Side-chain edits in an antibody against a bacterial archease

A proline, lying between two glutamates in a loop near the start of the chain, is the landmark of this site on a bacterial archease domain-containing protein. The surrounding surface mixes acidic side chains with phenylalanines and lysines.

Target sequence: MKKYEFLEHPSELKIRSFGKDLSEVFVNSALAMMEFLFDKVPKNKIQYERIEVEANNLESLLVDWLADILYLSNSKKRIYLDFKVLEFSDHKIVADVGSQKALAKDDIKAVTYHELSINKQNDLWQATVVYDI

Starting antibody Fv: VH: QVQLQQSGPRLVRPSQTLSLTCAISGDSVSKKRITWSWIRQSPSRGLEWLGRTRYMSEWSDDYAVSVKSRITVNPDTSRNQFTLQLNSVTPEDTALYYCARLDRERSKRQGYFAYWGQGTLVTVSS VL: QSALTQPASVSGSPGQSITISCTGTSSDIGAYDLVSWYQQHPDKAPKVLLYEVSKRPSGVSSRFSGSKSGNTASLTISGLQAEDQADYHCSSVTKNNKRVFGGGTKLTVL

Backbone model:
Amino acid sequence: MKKYEFLEHPSELKIRSFGKDLSEVFVNSALAMMEFLFDKVPKNKIQYERIEVEANNLESLLVDWLADILYLSNSKKRIYLDFKVLEFSDHKIVADVGSQKALAKDDIKAVTYHELSINKQNDLWQATVVYDI
Amino acid sequence: QVQLQQSGPRLVRPSQTLSLTCAISGDSVSKKRITWSWIRQSPSRGLEWLGRTRYMSEWSDDYAVSVKSRITVNPDTSRNQFTLQLNSVTPEDTALYYCARLDRERSKRQGYFAYWGQGTLVTVSS
Amino acid sequence: QSALTQPASVSGSPGQSITISCTGTSSDIGAYDLVSWYQQHPDKAPKVLLYEVSKRPSGVSSRFSGSKSGNTASLTISGLQAEDQADYHCSSVTKNNKRVFGGGTKLTVL
């Protein structure tokens, strides 16, 4: 099953991510963001930390989840690839996340609400997110 | 330093397939964030973007509407090159053909065509 | 015919400034700030001068500047020099993510 795809956009980054459930969509959306930002998966020491995000609705939860990972990646200079979701609802996600030191090859300025969608099609969840680059 | 070297025939008969190759040195055709394009130039139409291929998590293609039914752009990672195939050519396809690399540098919204091949003049005639 | 409209030719004397226009529609130049300009000398491939309307790649002279208003972009060359004699092409991106070019402008330095 395809985890994500990079869609055409004239000026920004547009990504569609897939999952059998919403927690999988959230993880795959984060992985796609890392795929855009970095060229290689390094062979460095893996460091784990717990990430917890709460929001008023599912759309805000996805945006805040991705924004938090983007912030951590930029500030700590790390690639986030190992996600273990411990708790998930329409208002909260808690995950243990493994990361490795890495230098990004690109930038994302912001996770946006523009054309944001989360829906289920043919028993498969998908989310489409546009990033300001 | 990146260089693009073109090869292919100079004369193609109407109704045949035009095939051109762009060999890449100094970088990989599969490098992420790089778009590999074909652009042609004629006195009557000037520069005309035909299509491109690029690699992110997978290869994807996009083509100009005017040629979409007849064009294919293919990467060849083993030879580090990409090709143009344009089917069912007519004399209106006579042009100087360029391959080009569109770079999207860090912190830029869109790239520009930074590297061009030397050009291949293709005449479509009986 | 080209998707973007440029004058066929312009001329100027050394030291003067000239402006080349590039007119499109609300679906390309009017939609985005994604105009690029290319210089092309005879028998040579195009070389980028400007991107994103007014930004210069490293190594391009500050004599080249760009602007946009509505559906029209402009390239201005100040302090015109003999080596500026060339063809100039504008380019943009459509709402359908297609790249389009102008027909080209021949600049003659008198």

All structures and outcomes here are computed rather than measured, so real binding may differ. Antibody residues are labelled heavy or light, and numbering runs sequentially along each chain.

1. Light Y32L replaces a CDR-L1 tyrosine that rests against target P10. If you make this edit in the starting design, predicted binding goes down sharply. The variant has no reliable placement on the target. Aromatic rings stack well on proline, and a branched leucine probably cannot supply that flat face.

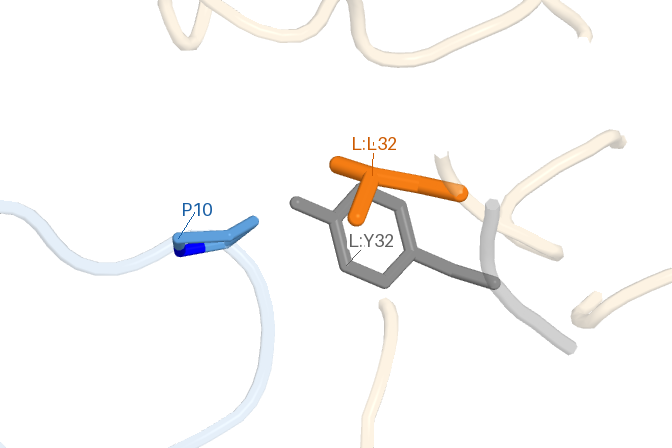
Light Y32L beside target P10, with the old side chain gray, the new one orange and the target's residues blue. In every panel, a dashed line is a polar contact in that particular model; only those that persist from model to model count as bonds in the text.

2. Heavy S107G removes a CDR-H3 side chain that only grazes target D106 and D107. The edit seems to enhance predicted affinity greatly, and this variant becomes the running best. The glycine brushes the same aspartates and target K109, while heavy R109 now sits near that like-charged lysine. These contacts do not explain the gain; glycine may let the loop adopt a more comfortable backbone shape.

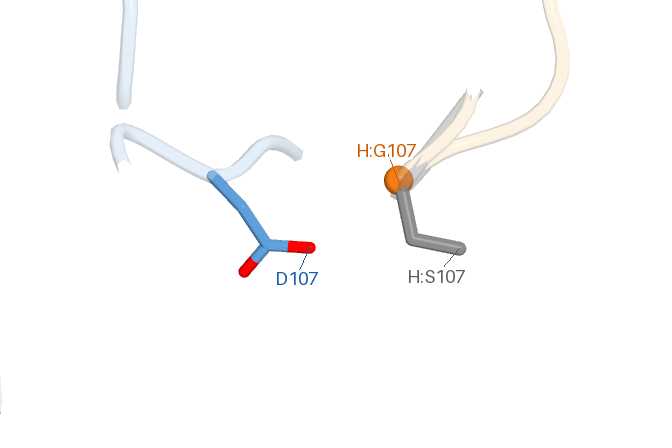
Heavy S107G beside target D107.

3. Heavy R109Y changes a CDR-H3 arginine that lies against target S11 and E12 and forms salt bridges with E12 and D132, close to K109. The predicted verdict on binding: much worsened. The tyrosine hydrogen-bonds to the target H9 backbone and touches H9 through E12 and I133, while light L34 loses contact with target S11. Broader packing apparently cannot replace the paired charges.

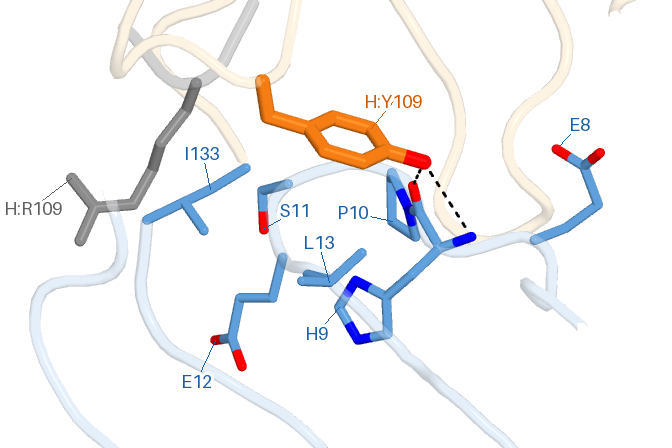
Heavy R109Y with target H9, P10, S11, E12 and I133.

4. Heavy R109G removes the same side chain, the partner of target E12 and D132, altogether. The computed result is a loss relative to the running best. The glycine merely skims target S11 and I133, although the heavy G107 backbone gains a hydrogen bond to target D106 and light N97 meets target P10. Those additions, or the absence of a bulky ring, may explain why losing the salt bridges costs less than with tyrosine.

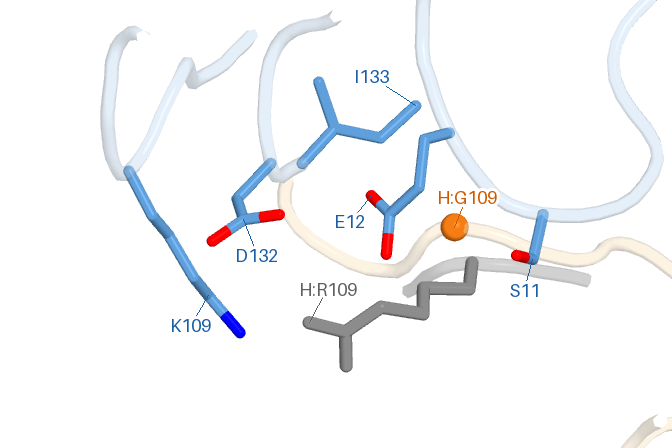
Heavy R109G with target S11, E12, D132 and I133.

5. Heavy E58D shortens a CDR-H2 glutamate that pairs with target K2 but also lies near the negative E5. With this edit, the modelled hold on the target is essentially unchanged, and the running best keeps its glutamate. The aspartate makes no lasting contact, and light N97 picks up target H9. Losing an attraction and a repulsion together plausibly evens out.

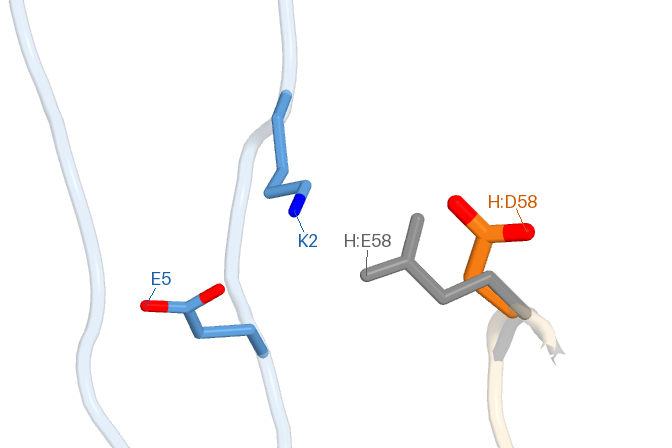
Heavy E58D with target K2 and E5.

6. Heavy K32R alters a CDR-H1 lysine that forms a salt bridge with target E35 and hydrogen-bonds to the backbone of E35 and F38. The prediction marks this variant as affinity-lowering. Arginine keeps those bonds, packs against target E35 and adds a salt bridge to D39, so the contacts do not account for the loss. Its larger charged head may be harder to accommodate.

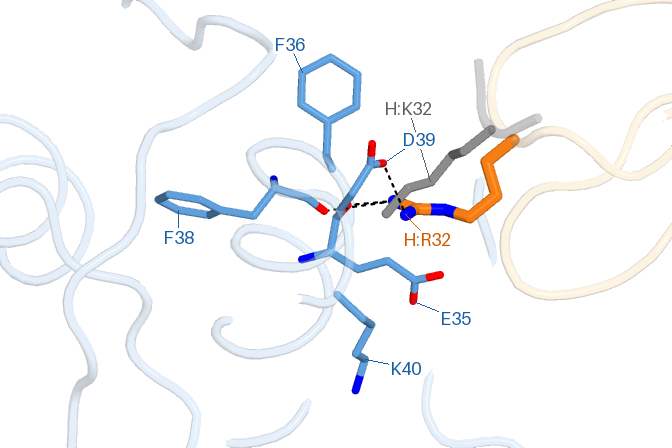
Heavy K32R with target E35, F38 and D39.

7. Heavy R109E reverses the charge of the arginine that bridges target E12 and D132. Make this edit, and expected binding falls steeply. No convincing arrangement of the complex emerges. A carboxylate facing two others is likely repelled, which fits the preference for arginine over both uncharged replacements.

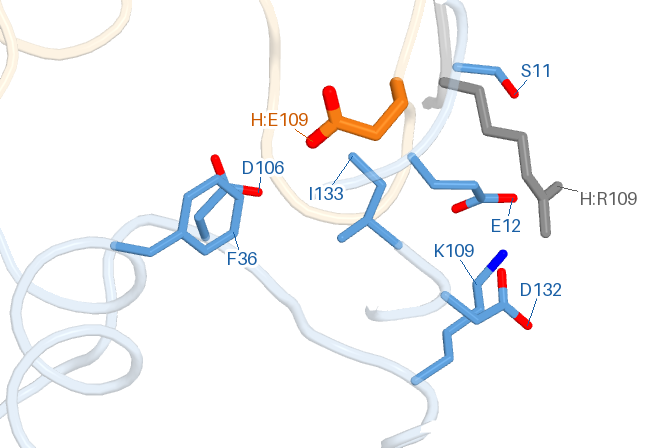
Heavy R109E, laid onto the earlier design's pose, with target E12, K109 and D132.

8. Heavy M56V swaps a CDR-H2 methionine that nestles against target F6 and F36. The edit seems to diminish predicted affinity severely. Valine touches only target F6, while heavy R33 shifts its packing from target D106 to F36. The short, branched side chain probably fills this aromatic patch less well than a long, flexible one.

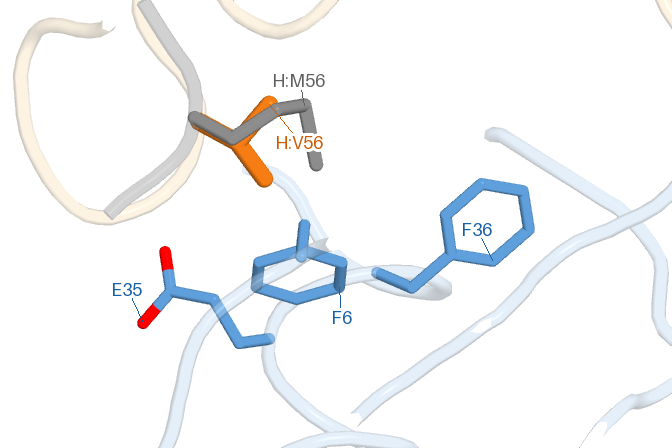
Heavy M56V with target F6, E35 and F36.

9. Heavy S57Y enlarges a CDR-H2 serine that touches target Y4 and F6. The modelled verdict on binding: improved, so the edit joins heavy S107G in the running best. Tyrosine retains both contacts, reaches target E35 and hydrogen-bonds to the K3 backbone. Heavy R54 gains a hydrogen bond to the target F6 backbone and light N97 settles against target H9 and P10, though heavy M56 lets go of target F36. The ring likely helps by covering more surface and carrying the hydroxyl farther out.

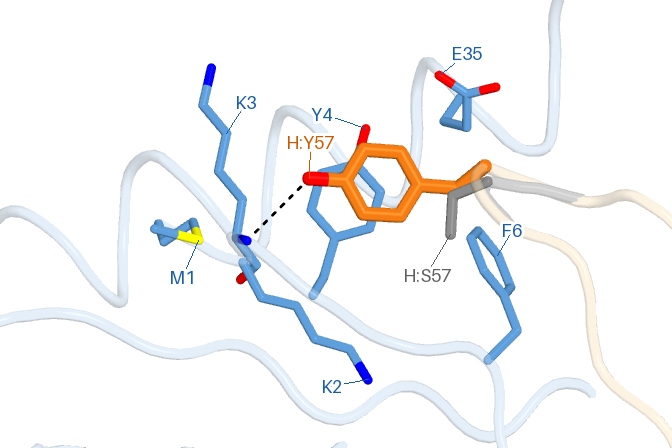
Heavy S57Y with target K3, Y4, F6 and E35.

10. Heavy R33Y replaces a CDR-H1 arginine that hydrogen-bonds to the backbone of target F36 and F38, forms salt bridges with D39 and D106, and leans on D106. The predicted result is a large loss of binding relative to the running best. The antibody can no longer be placed with confidence. Either the missing charge or the rigid ring could be responsible.

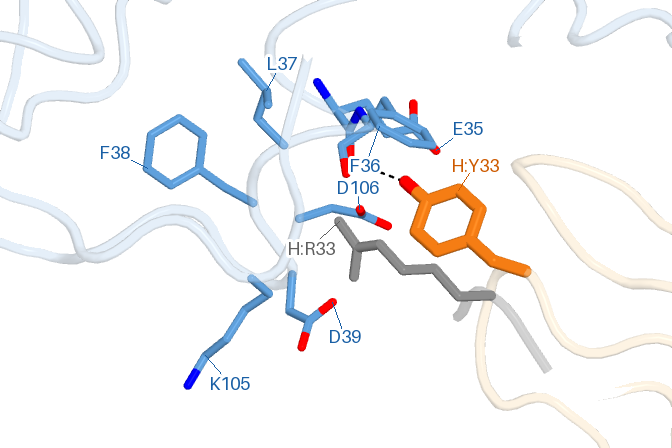
Heavy R33Y with target F36, F38, D39 and D106.

11. Heavy R33N puts a small amide in place of that same partner of target D39 and D106. With it, the computed hold on the target is about the same, and the running best keeps arginine. Asparagine only grazes target F36, while heavy M56 gains contact with target E35 and F36, perhaps in compensation. The salt bridges thus look dispensable, which points to the ring as the problem with tyrosine.

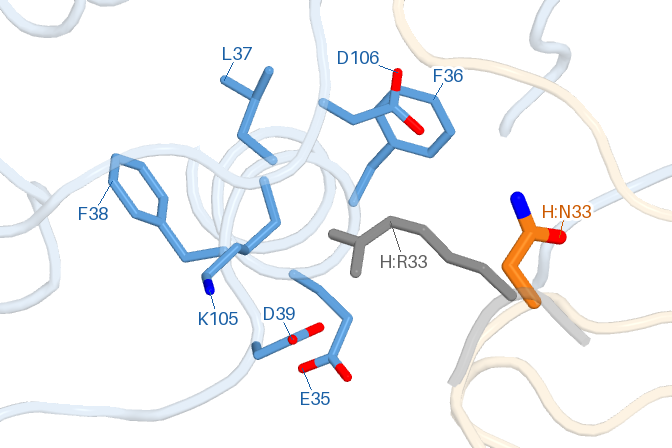
Heavy R33N with target E35, F36, D39 and D106.

12. Heavy R54H changes a CDR-H2 arginine that pairs with target E8 and hydrogen-bonds to the F6 backbone. This variant is predicted to be strongly affinity-lowering. Its position on the target is uncertain. Histidine is shorter and mostly neutral, so it probably cannot sustain either interaction.

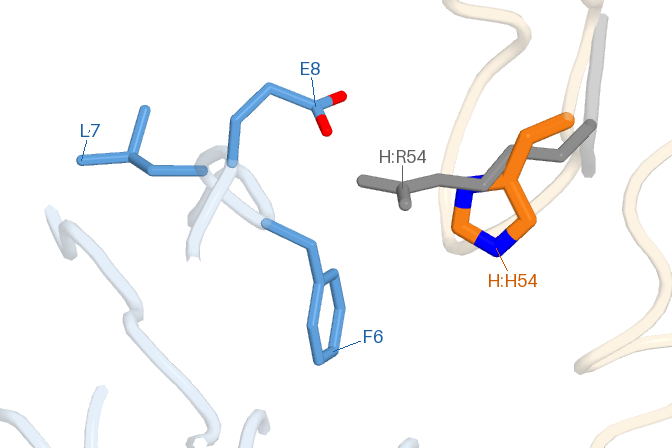
Heavy R54H, laid onto the earlier design's pose, with target F6, L7 and E8.

13. Heavy Y57D exchanges the tyrosine that covers target Y4, F6 and E35 and bonds to the K3 backbone. If you make this edit, modelled binding goes down. Aspartate touches only target Y4 and F6, as serine does, and heavy M56 regains target F36. Both small residues seem to lack the necessary reach, and a negative charge near target E35 may add a cost.

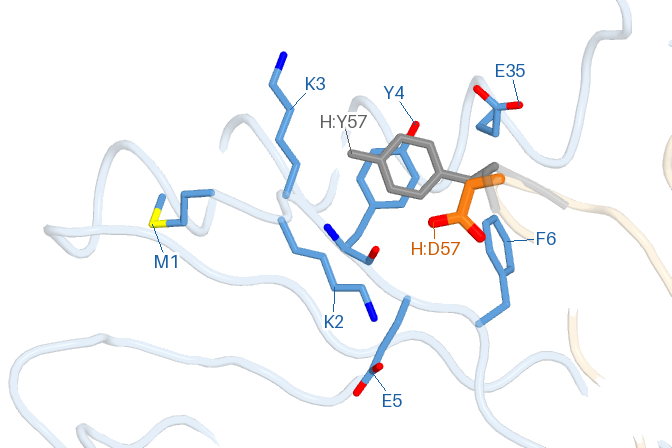
Heavy Y57D with target K3, Y4, F6 and E35.

14. Light V93W enlarges a CDR-L3 valine that sits against target P10. The edit seems to diminish computed affinity. Tryptophan still touches the proline and heavy M56 regains target F36, but light N97 loses its hydrogen bond to target E8 and its contacts with H9 and P10. The large ring likely crowds that neighbour out of place.

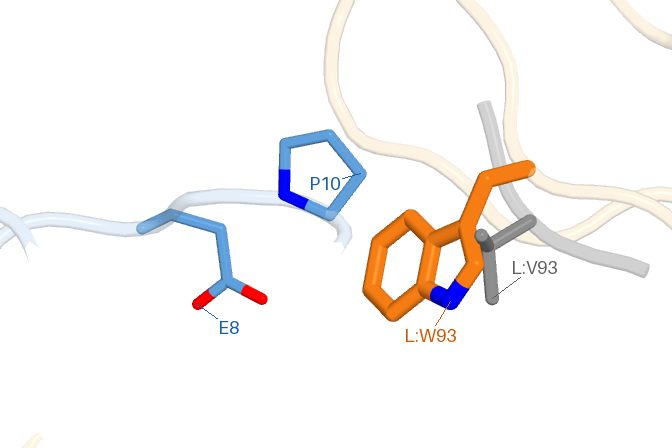
Light V93W with target E8 and P10.

15. Heavy I34V trims a CDR-H1 isoleucine that has no persistent contact with the target. The predicted verdict on binding: improved, and the edit is carried into the running best. Valine has no such contact either, so the interface offers no direct explanation. The smaller side chain may adjust how the loop bearing heavy K32 and R33 sits.

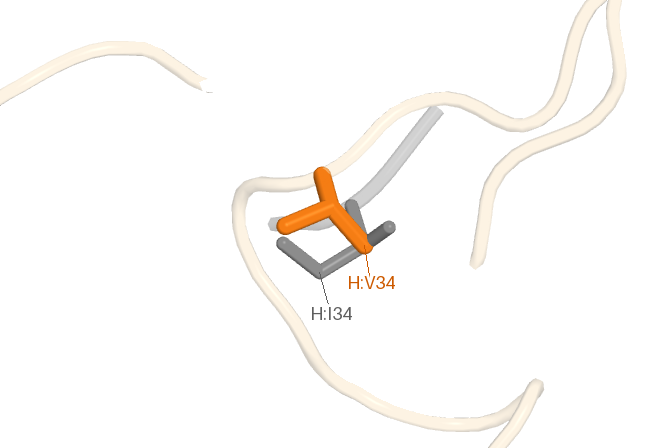
Heavy I34V, with no target residue close enough to draw.

16. Heavy M56E places a charge where methionine lies against target F6 and F36. The expected result is a large loss of binding relative to the running best. No dependable bound structure is found. Burying a carboxylate against phenylalanines is probably costly, and together with valine this suggests that the position needs both length and nonpolar character.

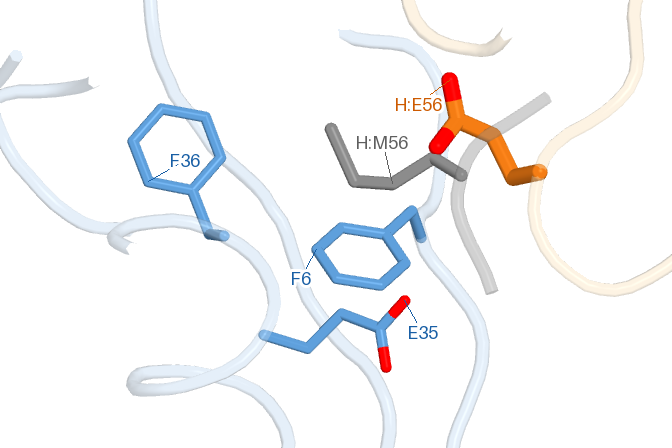
Heavy M56E with target F6, E35 and F36.

The best design overall carries heavy I34V, S57Y and S107G. It is predicted to bind far better than the start, with a confidently modelled interface.

Final antibody Fv: VH: QVQLQQSGPRLVRPSQTLSLTCAISGDSVSKKRVTWSWIRQSPSRGLEWLGRTRYMYEWSDDYAVSVKSRITVNPDTSRNQFTLQLNSVTPEDTALYYCARLDRERGKRQGYFAYWGQGTLVTVSS VL: QSALTQPASVSGSPGQSITISCTGTSSDIGAYDLVSWYQQHPDKAPKVLLYEVSKRPSGVSSRFSGSKSGNTASLTISGLQAEDQADYHCSSVTKNNKRVFGGGTKLTVL

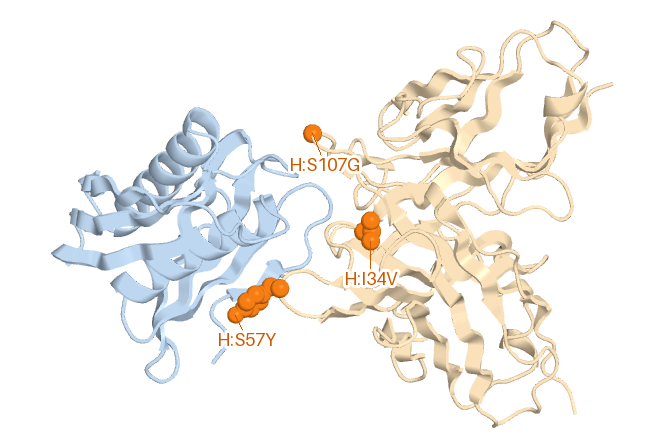
The whole final complex, with the target pale blue, the antibody pale orange and the side chains that differ from the start as orange spheres.

The predictions favor a binder that meets this target's acidic residues with well-placed positive charges: arginine at heavy 109 for target E12 and D132, arginine at heavy 54 for target E8, and lysine rather than arginine at heavy 32 for target E35. Heavy R52, R104 and R106 also form salt bridges, though no variant tests them. Those made by heavy R33 and E58 appear less important.

For packing, the predictions favor a long nonpolar side chain at heavy 56 and tyrosine at heavy 57 over the target's aromatic patch, with tyrosine at light 32 and compact valine at light 93 against target P10. Glycine at heavy 107 and valine at heavy 34 are preferred too, possibly for loop shape. The choices to avoid are acidic residues at heavy 56, 57 and 109, bulky rings at heavy 33, heavy 109 and light 93, and shorter side chains at heavy 54 and 56.